# A minibinder against a Catenibacterium TetR/AcrR regulator

The starting design is a 72-residue minibinder that rests its second and third helices, and the loop between them, against a TetR/AcrR family transcriptional regulator from Catenibacterium. All structures and effects on binding here are computed, not measured.

Target: MDVNKKTQRNRFTRMCIGEAIVELMKRDSLDKITVSQIAKKAGISRMTYYHYYDSKVNAIEDYLREIIIQYLTEHKKRPKGERFMEYSHILFSIEFFDQYATFFIIMERQGLYSVLVNAVNHFMVELYSDHKDMIYRAYYYAGALLNTFINWEKTGKLVPAQEVAKMISESAPKMP

Starting design: MKKLNAAEALEALDEAYEAFKRGEIDFSAALRRLLAALMALDDDDDGEFTEVYERAMSYPNQVRDIIRRRRQ

Here is the predicted structure of the unmutated complex.
Amino acid sequence: MDVNKKTQRNRFTRMCIGEAIVELMKRDSLDKITVSQIAKKAGISRMTYYHYYDSKVNAIEDYLREIIIQYLTEHKKRPKGERFMEYSHILFSIEFFDQYATFFIIMERQGLYSVLVNAVNHFMVELYSDHKDMIYRAYYYAGALLNTFINWEKTGKLVPAQEVAKMISESAPKMP
Amino acid sequence: MKKLNAAEALEALDEAYEAFKRGEIDFSAALRRLLAALMALDDDDDGEFTEVYERAMSYPNQVRDIIRRRRQ
Repeated sequence: MDVNKKTQRNRFTRMCIGEAIVELMKRDSLDKITVSQIAKKAGISRMTYYHYYDSKVNAIEDYLREIIIQYLTEHKKRPKGERFMEYSHILFSIEFFDQYATFFIIMERQGLYSVLVNAVNHFMVELYSDHKDMIYRAYYYAGALLNTFINWEKTGKLVPAQEVAKMISESAPKMP
Repeated sequence: MKKLNAAEALEALDEAYEAFKRGEIDFSAALRRLLAALMALDDDDDGEFTEVYERAMSYPNQVRDIIRRRRQ
């Protein structure tokens, strides 16, 4: 019981640290942002920050994992039988990650795109651990989706999400 | 230091969200208030703690959604 409450408080605190870093990155590169600035923005002590992280990149990786966890939580609420690669699920995914558009654009602009790629690939390995014959199709799809999403955001979302989801669904490989 | 009961914590969370909606504080200030309320919550009752935690977790997404909609 106390462990669960401590875990939940820790999760919320880690999320606040990530949000603080993203907000600071709007104006400064990651390597110029200090732990003192992060702690002040998040409303915590430097000691609390160092309890969780030994680098700013690790804090960002953890924030990205939290986004993925929230995505999977919402995914589980989708209609039973909805396939990952069908239009309705692709639209849901695009609209979910659009909430974090600033984060994704900043990561790309600050040369941290490989952090995004590594996280997506790690997620695909876990998701398809029981379907290793499909892993290269998963990499293909995830790479196409990530690249398409980032460029849609970066170029100002000139077409609606529905059109992007339609194009992706028509091009998607067959998956299990 | 000062502990809050569940009703006081929920009120603090709701006030932070409403202050953001009214334009009185920015997203970072709203998050700091949400965190402070959650950390001040007296954790004597698991059911009440869970309700406060779940509401606290819901607000950052709602704030981001408002910010996104305002970027016409």

Binder Leu34, Leu35, Leu38, Ala56 and Met57 gather around target Phe12. On one side, the binder's acidic loop meets target Lys5 and Arg9. On the other, binder Arg64 and Arg68 pair with target Glu19 and Asp98. Each step mutates the best design so far, and mutations carry forward only where stated.

## The hydrophobic center and its flanks

Step 1 makes Leu35Ser in helix 2, where leucine lies against target Phe12, Thr13 and Cys16. The predicted interaction suffers greatly. The binder has no reliable placement, probably because small, polar serine cannot cover this largely nonpolar patch.

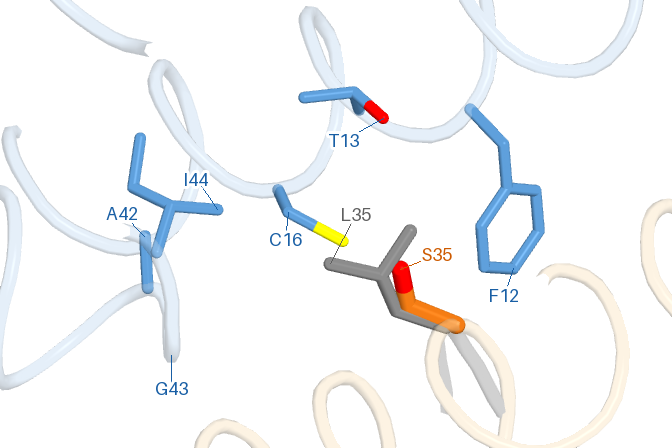
Leu35Ser near target Phe12, Thr13 and Cys16, with the old side chain gray, the new one orange and target residues blue. Only one of the repeated predictions is pictured each time, with dashes for its possible hydrogen bonds; some don't hold up in repeat predictions, and the text doesn't count them.

Step 2 combines Arg32Ala, Leu41Tyr and Arg68His. Binder Arg32 lies along target Lys41, Ala42 and Gly43, Leu41's backbone hydrogen-bonds to target Arg9, and Arg68 pairs with target Asp98. Modeled engagement falls sharply. No trustworthy arrangement emerges, and the damage cannot be assigned to one mutation.

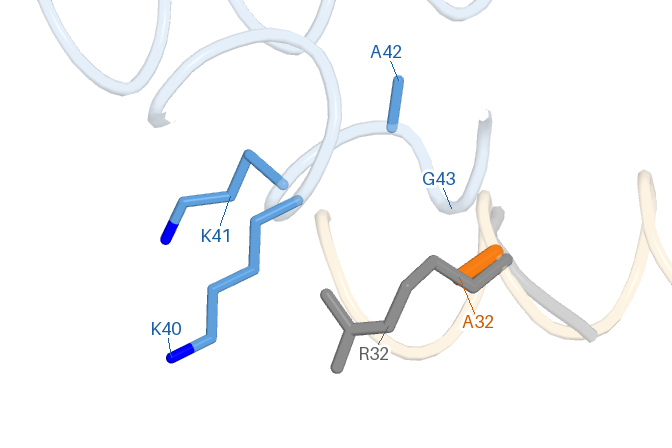
Arg32Ala, overlaid on the earlier pose, near target Lys41, Ala42 and Gly43.

Step 3 makes Pro60Met and Ile67Asn in helix 3. The proline touches target Met15, while the isoleucine has no regular partner. The pair appears to enhance modeled binding, and both carry forward. Met60 reaches target Phe12, Met15 and Cys16, and Asn67 hydrogen-bonds to target Glu23. Flexible methionine plausibly fills out the center, though either mutation could be responsible.

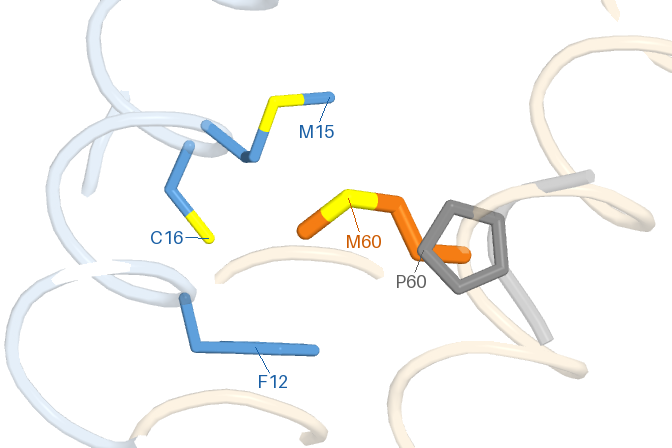
Pro60Met beside target Phe12, Met15 and Cys16.

Step 4, Leu31Trp, replaces a helix 2 leucine resting on target Glu19. The variant is predicted to fall far behind the best design so far. Tryptophan spreads across target Cys16, Glu19, Ala20, Glu23, Lys41 and Ala42, while binder Met60 leaves target Met15. Its bulk may unsettle the neighbors, so more contact need not mean a better fit.

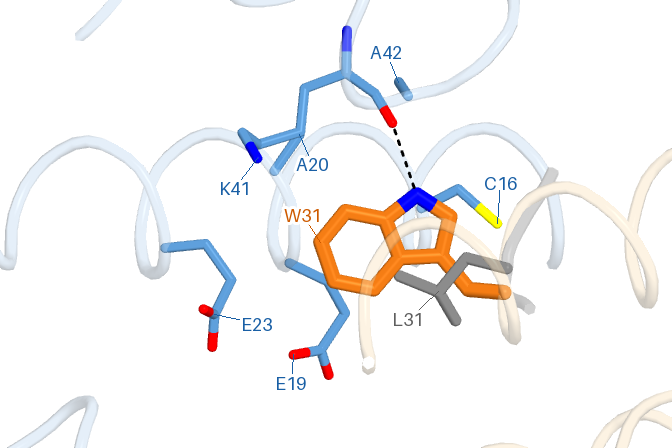
Leu31Trp among target Cys16, Glu19, Glu23 and Lys41.

Step 5 is Leu38Gln in helix 2, where leucine touches target Arg9 and Phe12. Modeling suggests a gain in affinity, and the mutation is kept. Glutamine preserves the Phe12 contact and a backbone hydrogen bond to Arg9. Binder Thr50 now bonds to target Gln8, and binder Tyr53 reaches target Phe12, although some polar links elsewhere disappear. The benefit may come from this resettling.

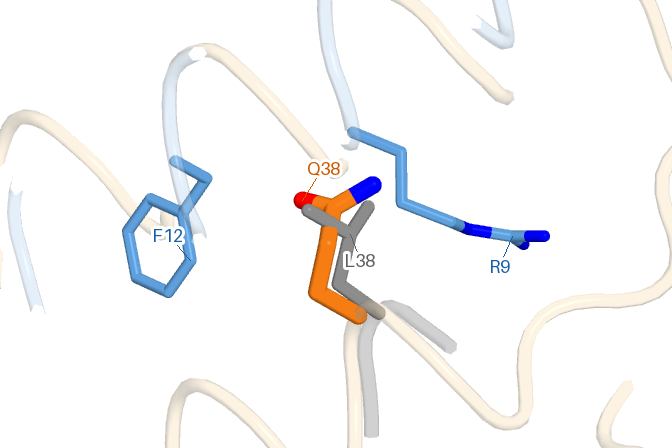
Leu38Gln beside target Arg9 and Phe12.

## The polar rim and neighboring packing

Step 6, Arg32Glu, alters the helix 2 arginine that lies along target Lys41 to Gly43 and hydrogen-bonds to that lysine's backbone. The prediction is severely impaired binding. Glutamate touches only target Gly43, probably because it lacks arginine's reach and cannot donate a hydrogen bond to a backbone carbonyl.

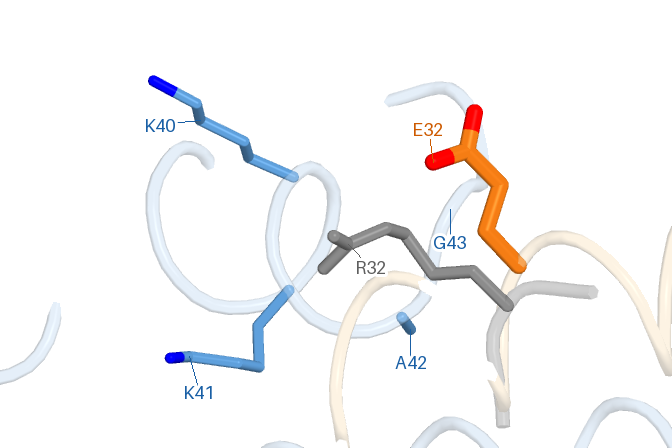
Arg32Glu beside target Lys41, Ala42 and Gly43.

Step 7 makes Asp43Glu in the loop, where aspartate touches target Met1 and bonds through its backbone to target Lys5. The predicted interaction is essentially unaffected. Glutamate keeps both contacts and adds a salt bridge to target Arg9, which may be worth little where water competes for the charges.

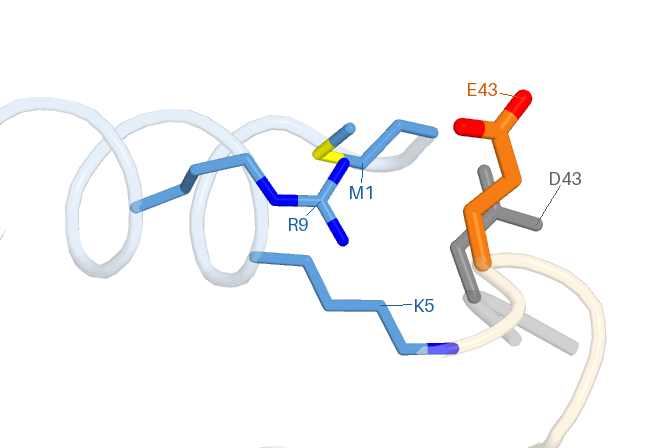
Asp43Glu with target Met1, Lys5 and Arg9.

Step 8 combines Phe27His, Tyr53Ile and Met60Asn. On the target, the phenylalanine touches Glu23, the tyrosine Gln8 and Phe12, and the methionine Phe12, Met15 and Cys16. Computed engagement is greatly reduced. His27 hydrogen-bonds to target Glu23, but Ile53 loses target Phe12, and Asn60 loses target Met15 and Cys16. Thinner central packing is a likely cause.

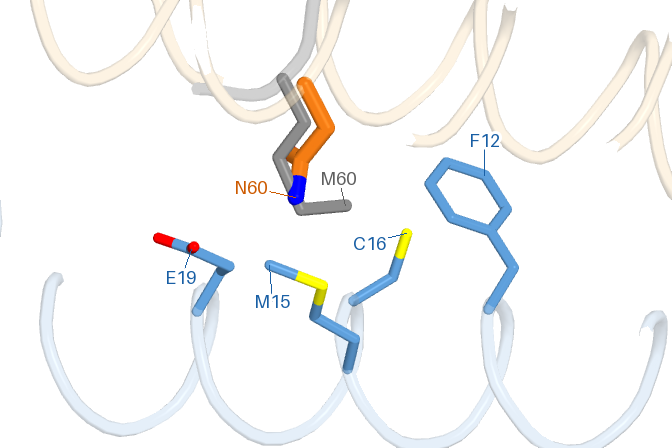
Met60Asn near target Phe12, Met15 and Cys16.

Step 9, Phe27Lys, replaces only the helix 2 ring resting on target Glu23. This appears to leave modeled binding about the same. Lysine forms salt bridges with target Glu19 and Glu23, perhaps making up for the ring's lost packing.

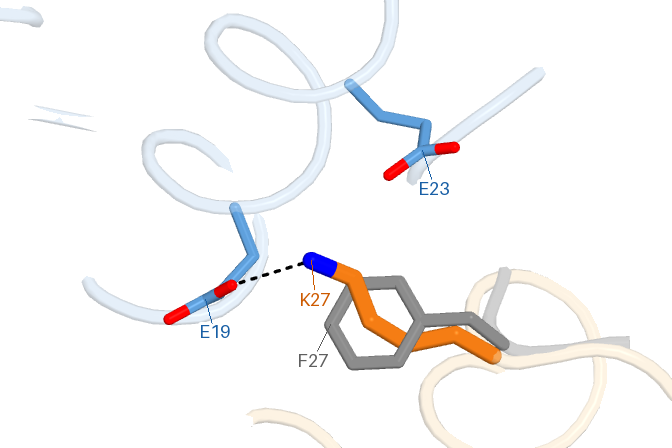
Phe27Lys with target Glu19 and Glu23.

Step 10 is Asn67His, at an asparagine that now only grazes target Glu23 and Lys26. The variant is predicted to perform like the best design so far. Histidine hydrogen-bonds to both, suggesting that extra bonds at this edge add little.

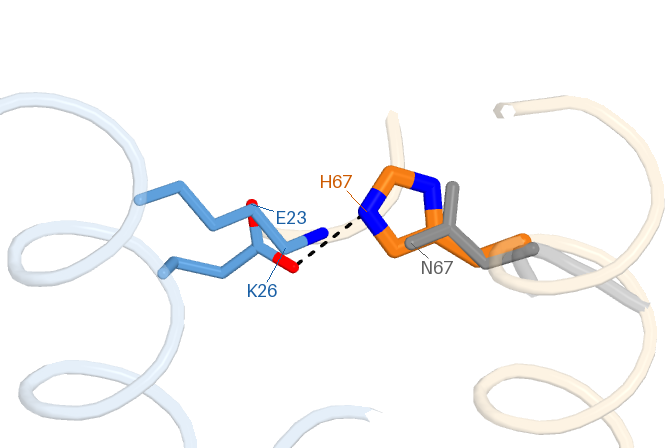
Asn67His with target Glu23 and Lys26.

Step 11 combines Phe27Ala, Gly47Asp and Tyr53Phe. Phe27 touches target Glu23, the loop glycine has no lasting contact, and Tyr53 meets target Gln8 and Phe12. Modeling suggests a large loss of affinity. Neither Ala27 nor Asp47 holds the target, and Phe53 keeps only target Gln8. Lost packing or a less flexible loop could be responsible.

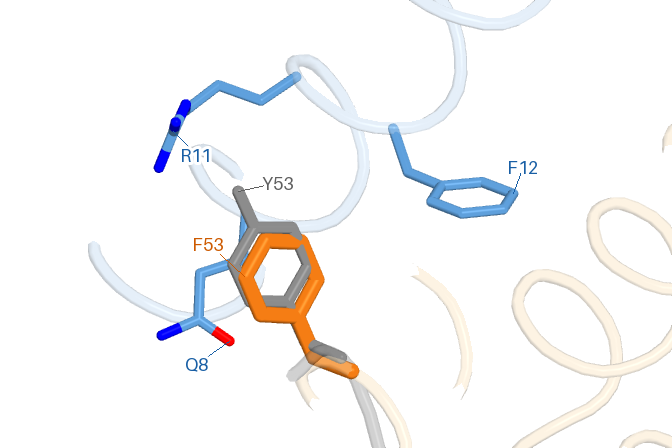
Tyr53Phe near target Gln8, Arg11 and Phe12.

Step 12 pairs Phe27Ser with Arg32Leu, replacing the ring on target Glu23 and the arginine along target Lys41 to Gly43. Predicted binding is much poorer, and the binder's position becomes uncertain. Leucine's side chain, like alanine's or glutamate's, cannot supply arginine's hydrogen bond, though the serine may also contribute.

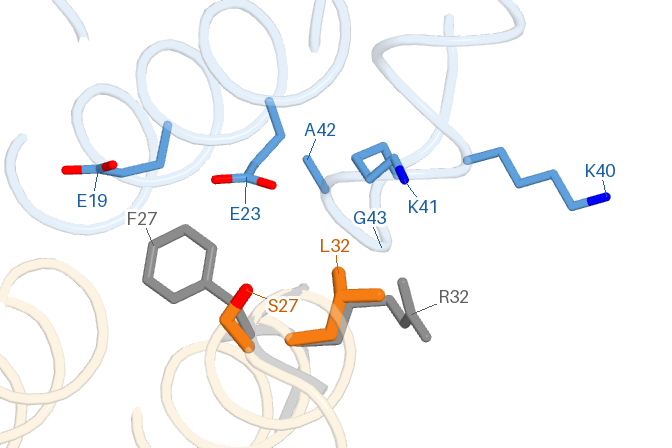
Arg32Leu and Phe27Ser, overlaid on the earlier pose, near target Glu19, Glu23 and Lys41.

## Across the two helices

Step 13 makes Met60Trp and Arg64Met. Met60 covers target Phe12, Met15 and Cys16, while Arg64 pairs with target Glu19 and hydrogen-bonds to target Tyr100. The modeled interaction suffers heavily. Trp60 keeps the central contacts and adds target Glu19, while Met64 touches the arginine's partners without either polar bond. Losing those bonds, or crowding by tryptophan, may explain the drop.

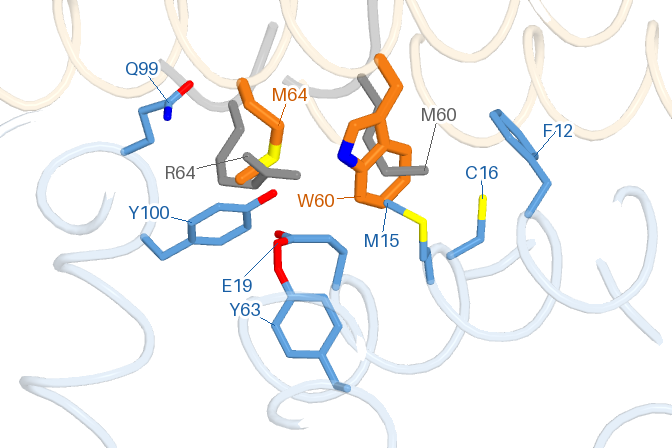
Met60Trp and Arg64Met near target Phe12, Met15, Glu19 and Tyr100.

Step 14 combines Asp43Trp and Arg68Lys. The aspartate contacts target Met1 and Lys5, and the arginine pairs with target Asp98 near target Lys157. Predicted engagement drops steeply. Trp43 lies against target Lys5, Lys6 and Arg9, and Lys68 retains the salt bridge, so the contacts offer no clear explanation.

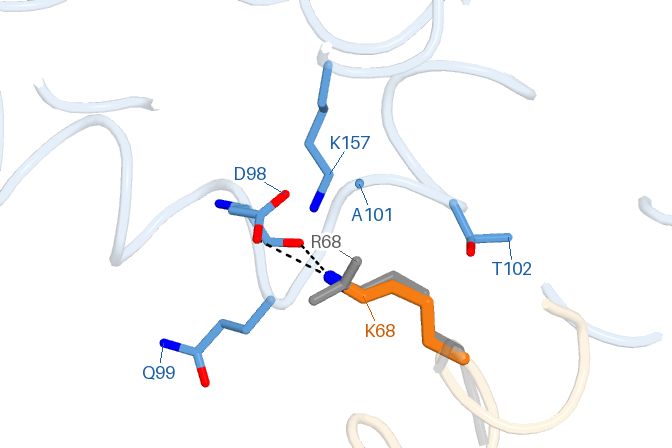
Arg68Lys near target Asp98 and Lys157.

Step 15 makes Leu35Ile and Met60Arg, changing two residues that both touch target Phe12 and Cys16. Together they appear to impair modeled binding severely, leaving no dependable placement. Isoleucine's branching may fit poorly, or arginine may bring a charge into the nonpolar center.

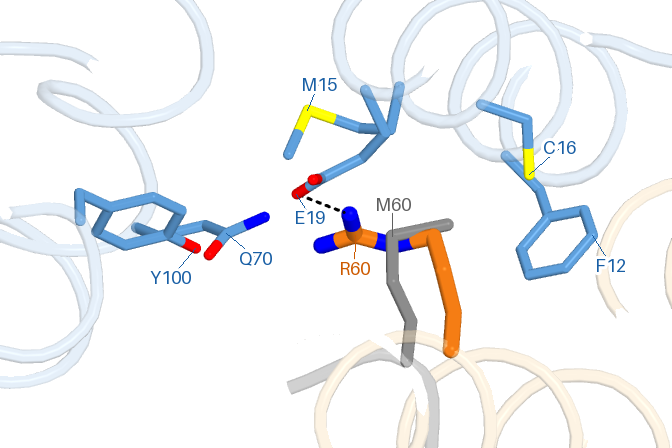
Met60Arg near target Phe12, Met15, Cys16 and Glu19.

Step 16 combines Ser28Lys, Leu31Tyr and Ala56Tyr, at residues touching target Lys41, Glu19 and Phe12, respectively. The variant is predicted to do far worse than the best design so far, and its bound position is unresolved. Crowding is plausible, as with Leu31Trp, and the new lysine may also repel target Lys41.

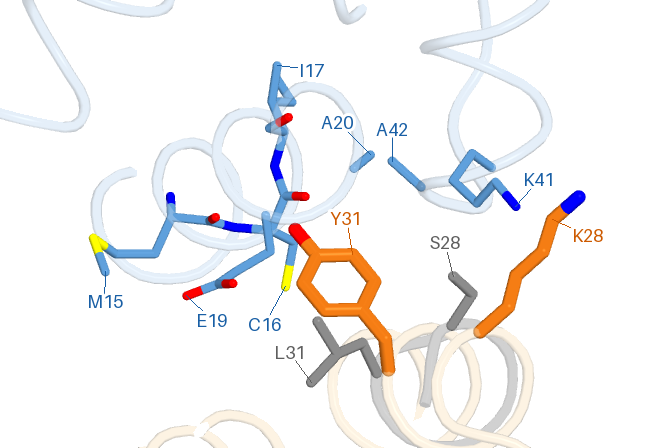
Leu31Tyr and Ser28Lys, overlaid on the earlier pose, near target Cys16, Glu19 and Lys41.

## The basic patch at target Lys5 and Arg9

Step 17 combines Phe27Asn, Gln38Leu and Phe49Glu. Phe27 touches target Glu23, Gln38 contacts target Arg9 and Phe12, and Phe49, in helix 3, lies against target Lys5, Gln8 and Arg9. Modeling suggests higher affinity, and all three carry forward. Asn27 hydrogen-bonds to target Glu23, Leu38 rests on target Arg9 and Phe12, and Glu49 forms salt bridges with target Lys5 and Arg9. Matching polar partners plausibly helps, but no mutation is isolated. Leucine's return shows that the predictions do not require glutamine at position 38.

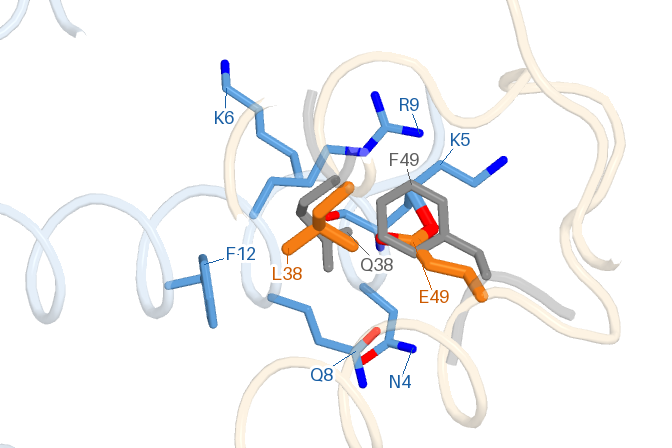
Phe49Glu and Gln38Leu near target Lys5, Arg9 and Phe12.

Step 18 combines Met39Gln, Glu49Phe and Arg71Leu. Met39 contacts target Arg9, Glu49 pairs with target Lys5 and Arg9, and Arg71 sits near the like charge of target Lys26. The prediction is roughly unaltered binding. Phe49 regains its earlier packing, while Gln39 and Leu71 only brush the target. Either the glutamate's salt bridges are dispensable or the other mutations offset their loss.

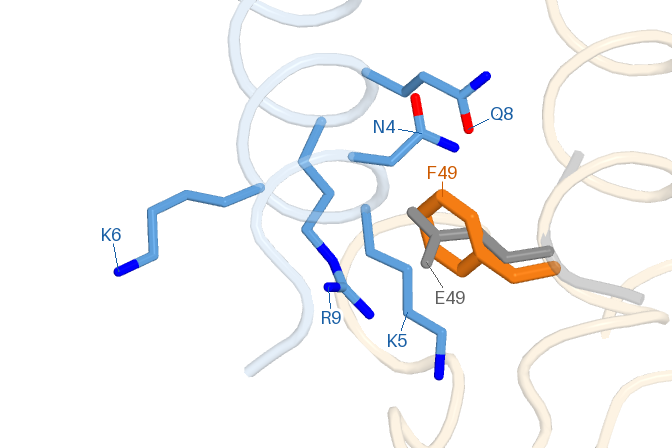
Glu49Phe near target Lys5, Gln8 and Arg9.

## The whole interface

The best design overall comes from step 17 and differs from the start by Phe27Asn, Phe49Glu, Pro60Met and Ile67Asn. It is predicted to bind far better than the starting design, with a confidently modeled interface.

Final design: MKKLNAAEALEALDEAYEAFKRGEIDNSAALRRLLAALMALDDDDDGEETEVYERAMSYMNQVRDINRRRRQ

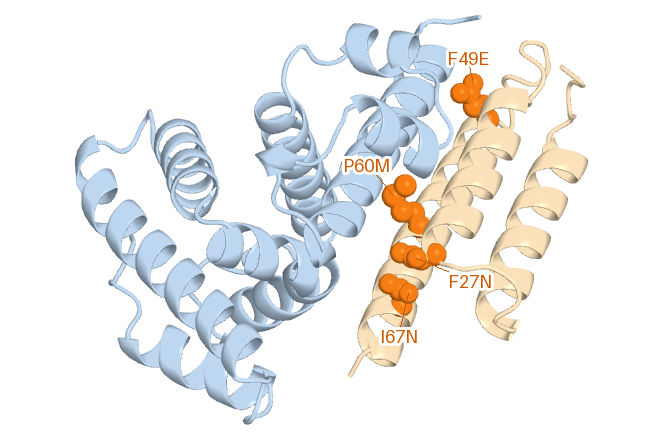
The final complex, with the target pale blue, the binder pale orange and side chains that differ from the start as orange spheres.

The predictions favor a close-fitting nonpolar surface over target Phe12, Met15 and Cys16. Binder Leu35 has the most direct support, while the case for Met60 and Tyr53 rests on combined mutations. Beside this center, they favor binder Arg32 reaching the backbone of target Lys41 and, less certainly, binder Arg64 linking target Glu19 and Tyr100.

The rim allows more choice. Binder position 27 accepts phenylalanine, lysine or asparagine facing target Glu23, position 43 accepts either acidic residue, and position 49 can offer glutamate or phenylalanine to target Lys5 and Arg9. Extra polar bonds there do not reliably raise predicted affinity.

The clearest things to avoid in the binder are serine at 35, a large aromatic ring at 31 and loss of the arginine at 32. Combined mutations also argue against polar, charged or oversized replacements for Met60.